Biochemist: How does the starting nanobody sit on its target, a ribosomal protein eL8/eL30/eS12/Gadd45 domain-containing protein from the Terrabacteria group?

Target sequence: MSIDKKDQILNLLGLATRARKIKTGEEIVISEMRRGNVKLVILSEDAAANVTKTIKNKCATYHVTLLTFATRFELGYAIGKESRVVLGIIDIGFSKKLKTMIHDFHEE

Starting nanobody: EVQLVESGGGLVQPGRSLTLSCAASGFTSSIYFMGWYRQAPGKQRELVAAIFGGGIDYADSVKGRFTISRDNAKNSIYLQMNSLRPEDTALYYCAAFSYRSRSMYWGQGTQVTVSS

The two are predicted to dock like this:
């Protein structure tokens, strides 16, 4: 059941990417957070400690929700890339769905 | 669908070398990624080295000391670990990602301990 829910979340990330509602890359996502455009940040569970600290601090500074989910390879695959550590969701609709689904996934 | 078996861990002195091996079975051309993660006590699992379609990637802490390689005939990957340091002490996991199942697969882990 957890695998099915993970796949649903990854599929939704793919959809959000095709809708041009995802920014990726640490510097790009931080820049977009500063501009107020990011509604949710997703950080891979395998992010390096320095990246994790930076992203946590910036999300706190700019009041953006931060969730951890999946490996960088799972996230990369979902959005048509080989590997991605940091995703910024710039759409409130996708953000709300993703928050709910990721919280539900972690509750199991 | 996919099974991964690691070997080659052990206790070694600082500055010495070790080679880890991982044999894959049950899957073939659907593997998108294979690589090594490690987890030290009380720490999160971290990526060490990976082979995938776009090349090879290494954690900054191991660049220049570790080398990942692949033997396609044996469906195996290897991690040559040179100049080992106490900080390299961890449980090392072989990992694979299948684009068919869109899932990560993990081995049971092999312990590497670097100590005098």
């Amino acid at each position: 059941m957890s695998i099915d829910k993970k796949d649903q979340i990854l599929n939704l990330l793919g959809l959000a990417t095709r809708a041009r509602k995802i920014k990726t890359g640490e510097e790009i996502v931080i820049s977009e957070m500063r501009r107020g455009n990011v509604k949710l940040v997703i950080l891979s569970e395998d992010a390096a400690a320095n990246v994790t600290k930076t992203i946590k601090n910036k999300c706190a500074t700019y009041h953006v929700t931060l969730l951890t989910f999946a490996t960088r390879f799972e996230l990369g695959y979902a959005i048509g890339k080989e590997s991605r550590v940091v995703l910024g969701i710039i759409d409130i609709g996708f953000s709300k769905k993703l928050k709910t689904m990721i919280h539900d996934f972690h509750e199991e | 669908e996919v099974q991964l078996v690691e070997s080659g861990g052990g206790l070694v002195q600082p500055g010495r070398s070790l080679t880890l091996s991982c044999a894959a079975s049950g899957f073939t051309s659907s593997i998108y990624f294979m690589g090594w993660y490690r987890q030290a006590p009380g720490k999160q699992r971290e990526l060490v080295a990976a082979i995938f379609g776009g090349g090879i990637d290494y954690a900054d802490s191991v660049k220049g000391r570790f080398t990942i390689s692949r033997d396609n005939a044996k469906n195996s990957i290897y991690l040559q670990m040179n100049s080992l340091r106490p900080e390299d002490t961890a449980l090392y996991y072989c990992a694979a990602f299948s684009y068919r199942s869109r899932s990560m697969y993990w081995g049971q882990g092999t312990q590497v301990t670097v100590s005098s």

Structural biologist: All structures and binding effects here are inferred by computation, not observed. Numbering is sequential along each chain, with no antibody scheme, and residues are the nanobody's unless I assign them to the target.

Phe33 in CDR1, framework Leu47, and Ala50 and Phe52 in CDR2 gather around the target's helical Phe73. Leu47 also meets target Arg72, and framework Tyr37 hydrogen-bonds to target Asp46. Tyr32, Phe52 and Gly54 reach Glu82 in a target loop. In CDR3, Phe97, Tyr99 and Arg102 lie against target Tyr77, while Met104 covers target Thr71 and Glu74. This design is our initial parent sequence, against which mutants are compared until one replaces it.

Biochemist: What does G54E do in CDR2?

Structural biologist: Predicted binding is about the same, so the parent sequence stays. Gly54's backbone hydrogen-bonds to target Glu82, whereas glutamate rests against that residue, bringing like charges together. Tyr99 also loses its backbone hydrogen bond to target Tyr77. The added packing may offset those costs.

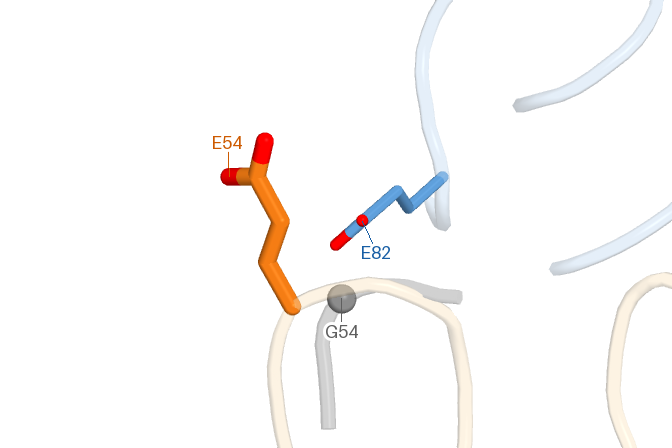
G54E beside target Glu82, with the old side chain in gray, the new in orange and target residues in blue. Here and below, any dashes link polar atoms that lie close in one sampled model; the description keeps to bonds found in a majority of the models.

Biochemist: And F33L with R102Y?

Structural biologist: That mutant is predicted to bind far more weakly. In the parent sequence, Phe33 contacts target Phe73, while Arg102 forms a salt bridge with target Asp7, hydrogen-bonds to target Asn11 and leans on target Tyr77. The mutant cannot be placed reliably. Losing arginine's charge may matter, but the substitutions cannot be judged separately.

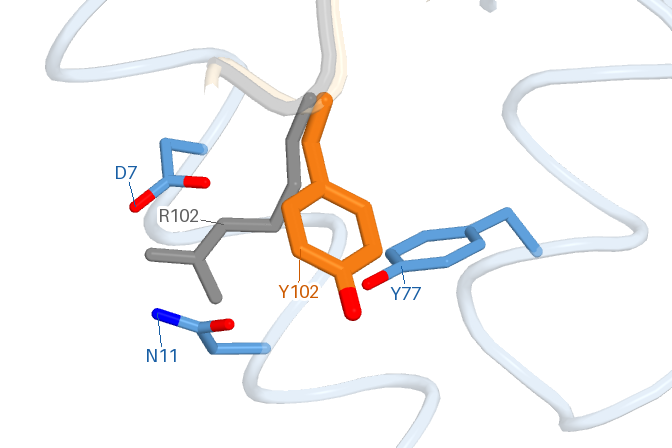
R102Y, laid onto the earlier design's pose, with target Asp7, Asn11 and Tyr77.

Biochemist: What about F97V and Y99F, both in CDR3?

Structural biologist: They bring a large predicted loss, with no trustworthy binding arrangement. Phe97 normally lies against target Glu74 and Tyr77, which valine may be too short to span. Tyr99 hydrogen-bonds to target Tyr77 through its backbone, which phenylalanine retains, so I suspect position 97, though this pair cannot establish it.

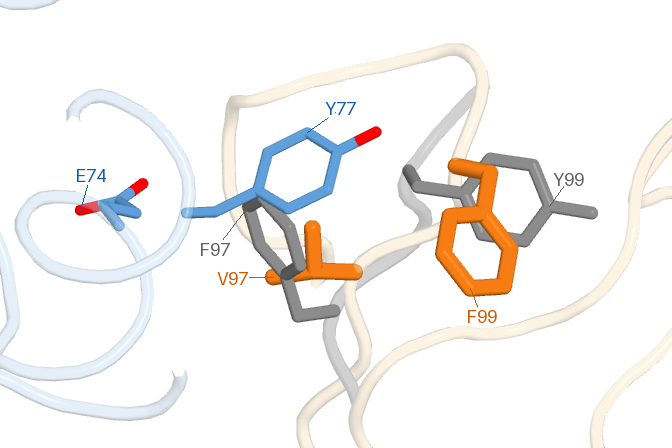
Y99F and F97V with target Glu74 and Tyr77.

Biochemist: How does Y32R with Y99S fare?

Structural biologist: It is predicted to bind more tightly and becomes the parent sequence. Tyr32 rests on target Glu82, whereas Arg32 only grazes target Tyr77. Ser99 stays against that tyrosine without the backbone hydrogen bond. Phe97 and Met104 now reach target Phe73 as Phe52 leaves it, and Phe33 gains target Glu82. Removing the rings may let the loops settle differently, but neither substitution can take sole credit.

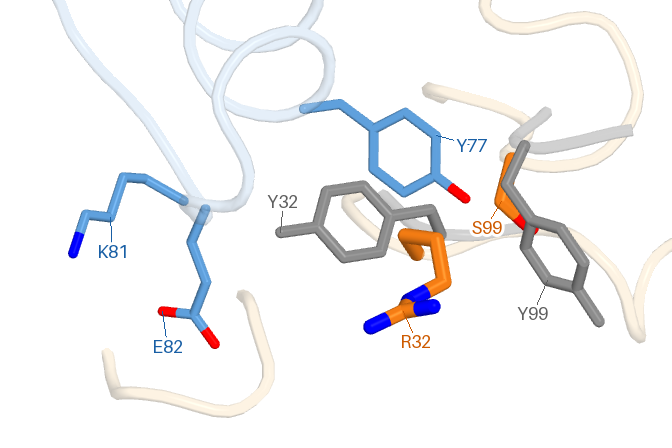
Y99S and Y32R with target Tyr77, Lys81 and Glu82.

Biochemist: What happens with M104T?

Structural biologist: Predicted binding is weaker. Methionine spreads across target Thr71, Phe73 and Glu74. Threonine trades that packing for hydrogen bonds to target Thr71 and Glu74. Polar groups must give up water to form such bonds, so these probably fail to repay the lost nonpolar contact.

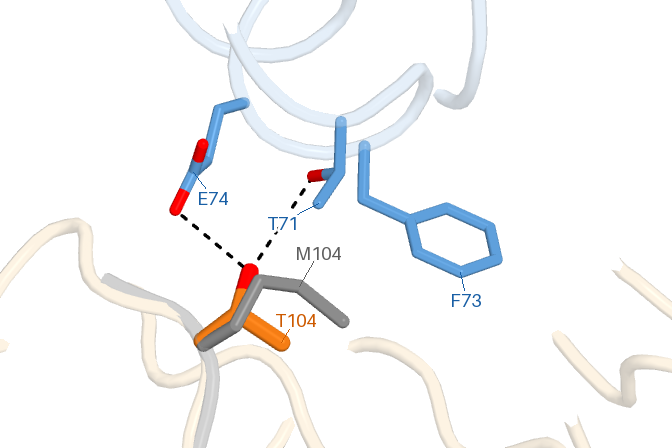
M104T with target Thr71, Phe73 and Glu74.

Biochemist: And R32A together with F97L?

Structural biologist: This is a poorer predicted binder. Ala32 loses only a glancing touch on target Tyr77. Leu97 keeps that tyrosine but gives up target Phe73 and Glu74. Among other shifts, Phe52 regains target Phe73 and Met104 leaves target Thr71. The missing ring at 97 seems the likelier cause.

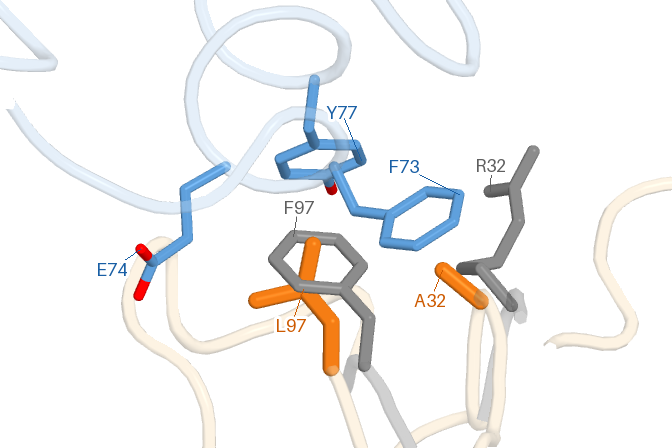
F97L and R32A with target Phe73, Glu74 and Tyr77.

Biochemist: What of D57Q in CDR2 with S103T in CDR3?

Structural biologist: Predicted binding is essentially unchanged, and neither is kept. Asp57 has a salt bridge with target Arg72, while glutamine merely brushes target Arg72 and Ser83. Ser103 hardly reaches target Ile3 and Glu74, but threonine hydrogen-bonds to the latter. The effects may cancel, or both may be small.

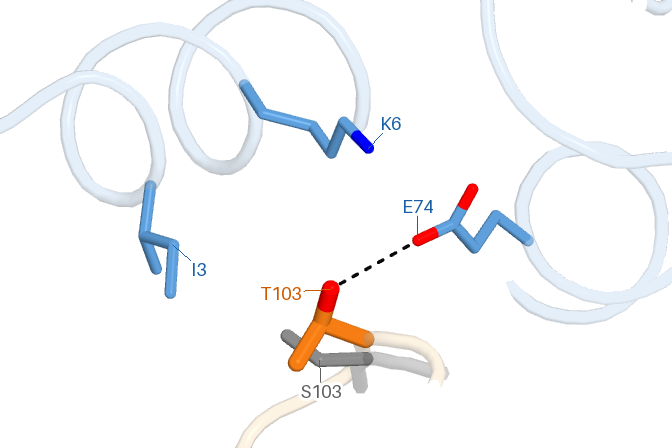
S103T with target Ile3, Lys6 and Glu74.

Biochemist: And S103V alone?

Structural biologist: It is predicted to diminish binding. Valine turns serine's faint contact with target Ile3 into proper packing, and Arg32 settles against target Tyr77. Those contacts do not explain the loss.

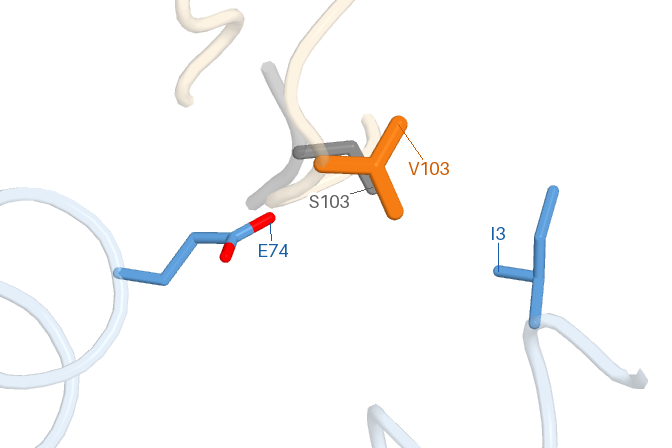
S103V with target Ile3 and Glu74.

Biochemist: What do F52S and G53N do in CDR2?

Structural biologist: They give a predicted gain, and both join the parent sequence. Phe52 lies against target Glu82 and Gly53 skims it, yet neither replacement holds a steady target contact. The salt bridge from Asp57 to target Arg72 also disappears. The contacts leave the gain unexplained, although a ring at 52 appears dispensable.

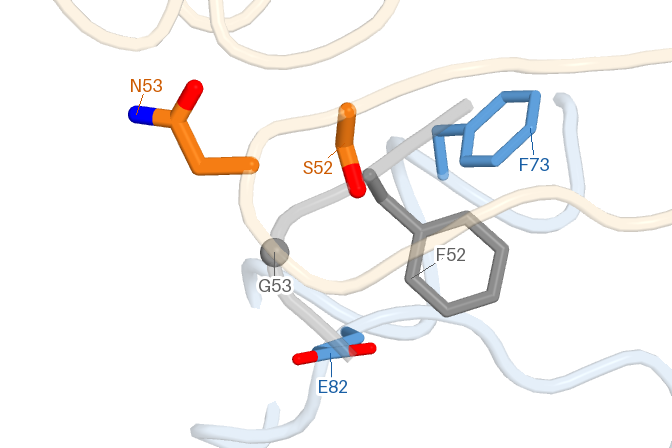
F52S and G53N with target Phe73 and Glu82.

Biochemist: How about R102L?

Structural biologist: The mutant is predicted to bind more weakly. Leucine still meets target Tyr77 but cannot make arginine's hydrogen bond to target Asn11. Met104 also loses a backbone hydrogen bond to target Glu74. This suggests that arginine's polar tip contributes something a hydrocarbon cannot.

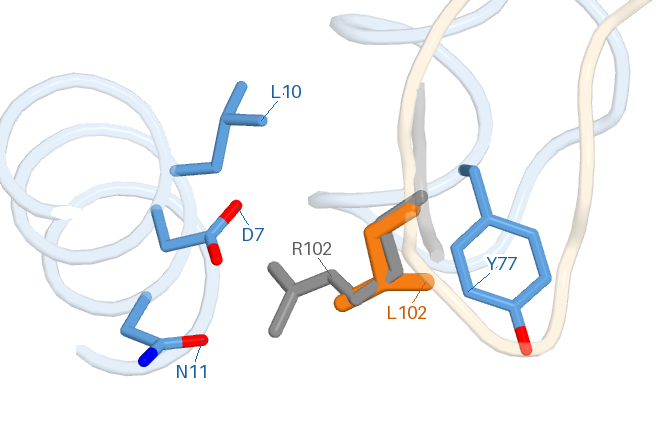
R102L with target Asp7, Leu10, Asn11 and Tyr77.

Biochemist: What does F97E do?

Structural biologist: Predicted binding is much weaker, and no dependable placement emerges. Phe97 sits against target Phe73, Glu74 and Tyr77. Glutamate removes the aromatic surface and would put a negative charge near target Glu74, both plausible reasons for the loss.

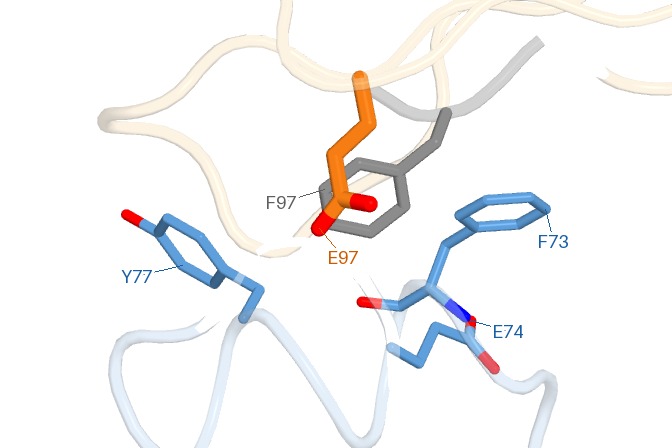
F97E with target Phe73, Glu74 and Tyr77.

Biochemist: And R102H combined with M104F?

Structural biologist: That is a far poorer predicted binder, too uncertainly positioned for its contacts to be read. Histidine may fall short of arginine's partner, target Asn11. A rigid phenyl ring may also fit badly where flexible methionine follows target Thr71, Phe73 and Glu74. Either or both could be responsible.

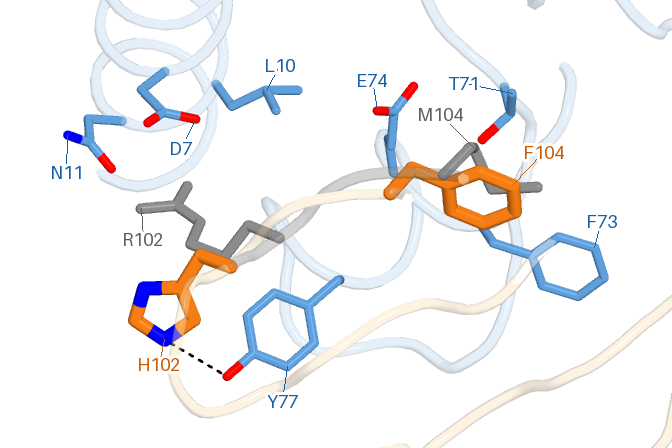
M104F and R102H with target Asp7, Leu10, Asn11, Thr71, Phe73, Glu74 and Tyr77.

Biochemist: What about S103M?

Structural biologist: There is no clear predicted change, so serine stays. Methionine lies against target Ile3, which serine scarcely reaches, and Arg102 forms a salt bridge with target Asp7 that the current parent sequence lacks. Extra contacts evidently need not improve the prediction.

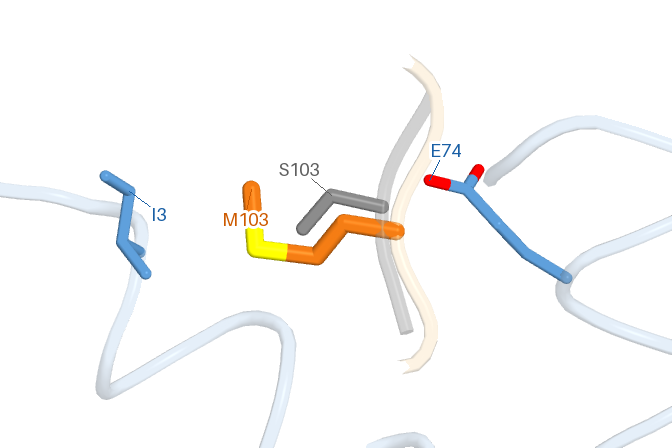
S103M with target Ile3 and Glu74.

Biochemist: How do F33D and F97K fare together?

Structural biologist: They are predicted to diminish binding sharply. Asp33 keeps target Phe73 but loses target Glu82, and Lys97 retains only target Tyr77. Arg32 and Gly54 gain hydrogen bonds to target Glu82, while Leu47 leaves target Phe73 and Ser99 leaves target Tyr77. Pressing charges against this aromatic patch is probably costly, though their shares are unknown.

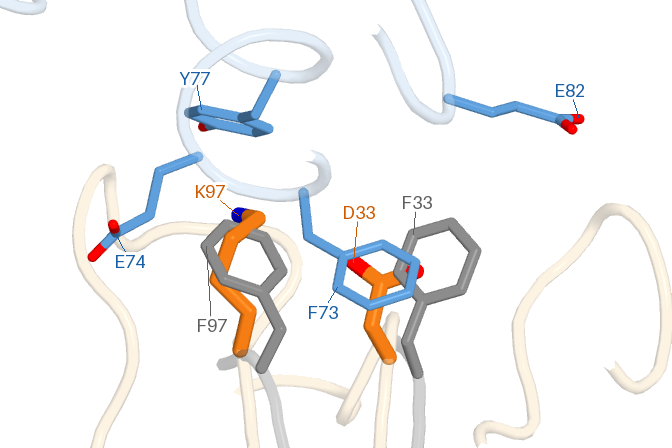
F97K and F33D with target Phe73, Glu74, Tyr77 and Glu82.

Biochemist: And S99R with M104T?

Structural biologist: The predicted loss is large. Arg99 contacts target Tyr77, as serine does. Thr104 hydrogen-bonds to target Thr71 and Glu74 but abandons target Phe73, and Arg102's regained salt bridge with target Asp7 does not compensate. M104T is unfavorable alone in an earlier parent sequence, so it probably contributes, and Arg99 may add to the cost.

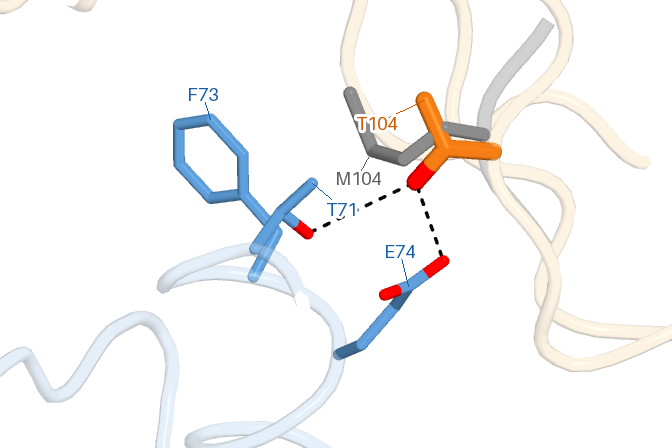
M104T with target Thr71, Phe73 and Glu74.

Biochemist: What happens with F33A in CDR1?

Structural biologist: It is predicted to boost binding and enters the parent sequence. Alanine still touches target Phe73 but releases target Glu82. Asp57 recovers its salt bridge with target Arg72, while Leu47 slips off target Phe73. A methyl group may be enough here, allowing a slightly different seating that suits the salt bridge.

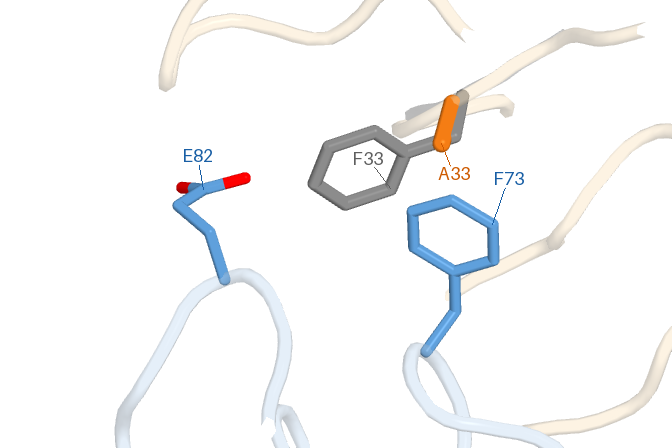
F33A with target Phe73 and Glu82.

Biochemist: What about A33F with S103I?

Structural biologist: This mutant is predicted to bind much more weakly. Phe33 regains target Glu82 and Leu47 regains target Phe73, but Asp57's salt bridge breaks again. Ile103 only skims target Ile3 and Glu74, little more than serine manages. Undoing the favorable alanine probably explains part of the loss, and isoleucine may add a penalty that its contacts do not reveal.

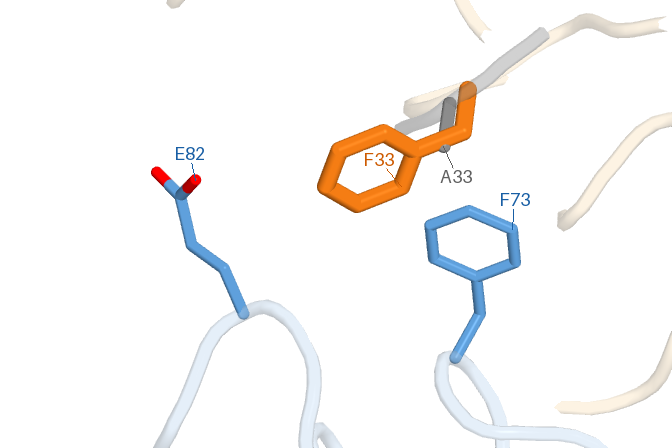
A33F with target Phe73 and Glu82.

Biochemist: And G54Y with R102W?

Structural biologist: Predicted binding is far weaker. Tyr54 rests on target Glu82, which glycine only brushes in this parent sequence. Trp102 spreads over target Leu10, Asn11, Tyr77 and Ala78 and hydrogen-bonds to the backbone of target Glu74. Arginine's charge and its hydrogen bond to target Asn11 are gone, as with leucine. That may outweigh the broader contact, although Tyr54 could also be at fault.

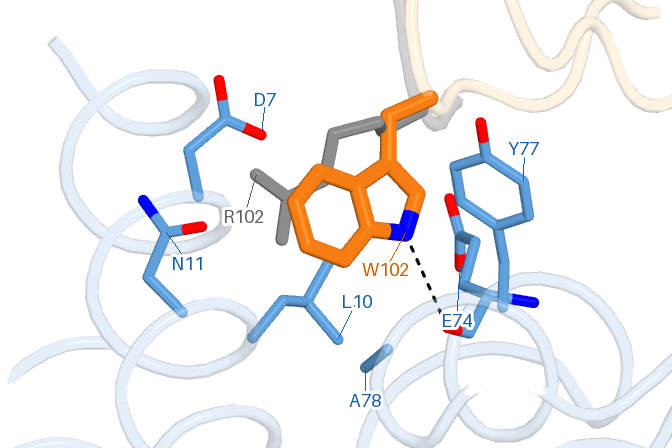
R102W with target Asp7, Leu10, Asn11, Glu74, Tyr77 and Ala78.

Biochemist: Which design comes out best overall?

Structural biologist: The one carrying Y32R, F33A, F52S, G53N and Y99S, which is predicted to bind far more tightly than the starting nanobody.

Its sequence is: EVQLVESGGGLVQPGRSLTLSCAASGFTSSIRAMGWYRQAPGKQRELVAAISNGGIDYADSVKGRFTISRDNAKNSIYLQMNSLRPEDTALYYCAAFSSRSRSMYWGQGTQVTVSS

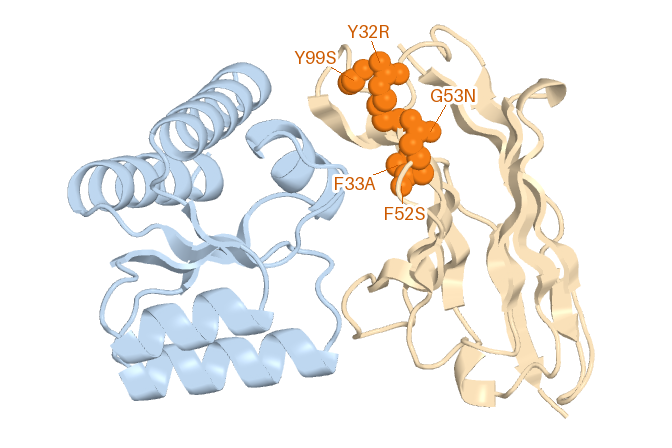
The whole final complex, with the target in pale blue, the nanobody in pale orange and side chains that differ from the start as orange spheres.

Biochemist: So what does this target want from a binder?

Structural biologist: The predictions favor nonpolar coverage of the target's helical Phe73, Glu74 and Tyr77, with polar partners around the edge. In the confidently modelled final interface, CDR3 supplies an aromatic Phe97, a flexible, hydrophobic Met104, and a long Arg102 that lies on target Tyr77 while hydrogen-bonding to target Asn11. Each has a single substitution that weakens predicted binding.

Small side chains are favored nearby: alanine at 33 against target Phe73 and, on evidence from paired substitutions only, serine at 52 and 99. Asp57 pairs with target Arg72, although that bridge appears optional. Tyr37, Leu47 and Ala50 meet target Asp46, Arg72 and Phe73 respectively, but no mutant tests alternatives there.

The predictions argue against charged or smaller side chains at 97, threonine at 104, replacing arginine at 102, and valine or perhaps isoleucine at 103. They favor preserving the CDR3 contacts with the target's aromatic patch over adding bulk simply to touch more of its surface.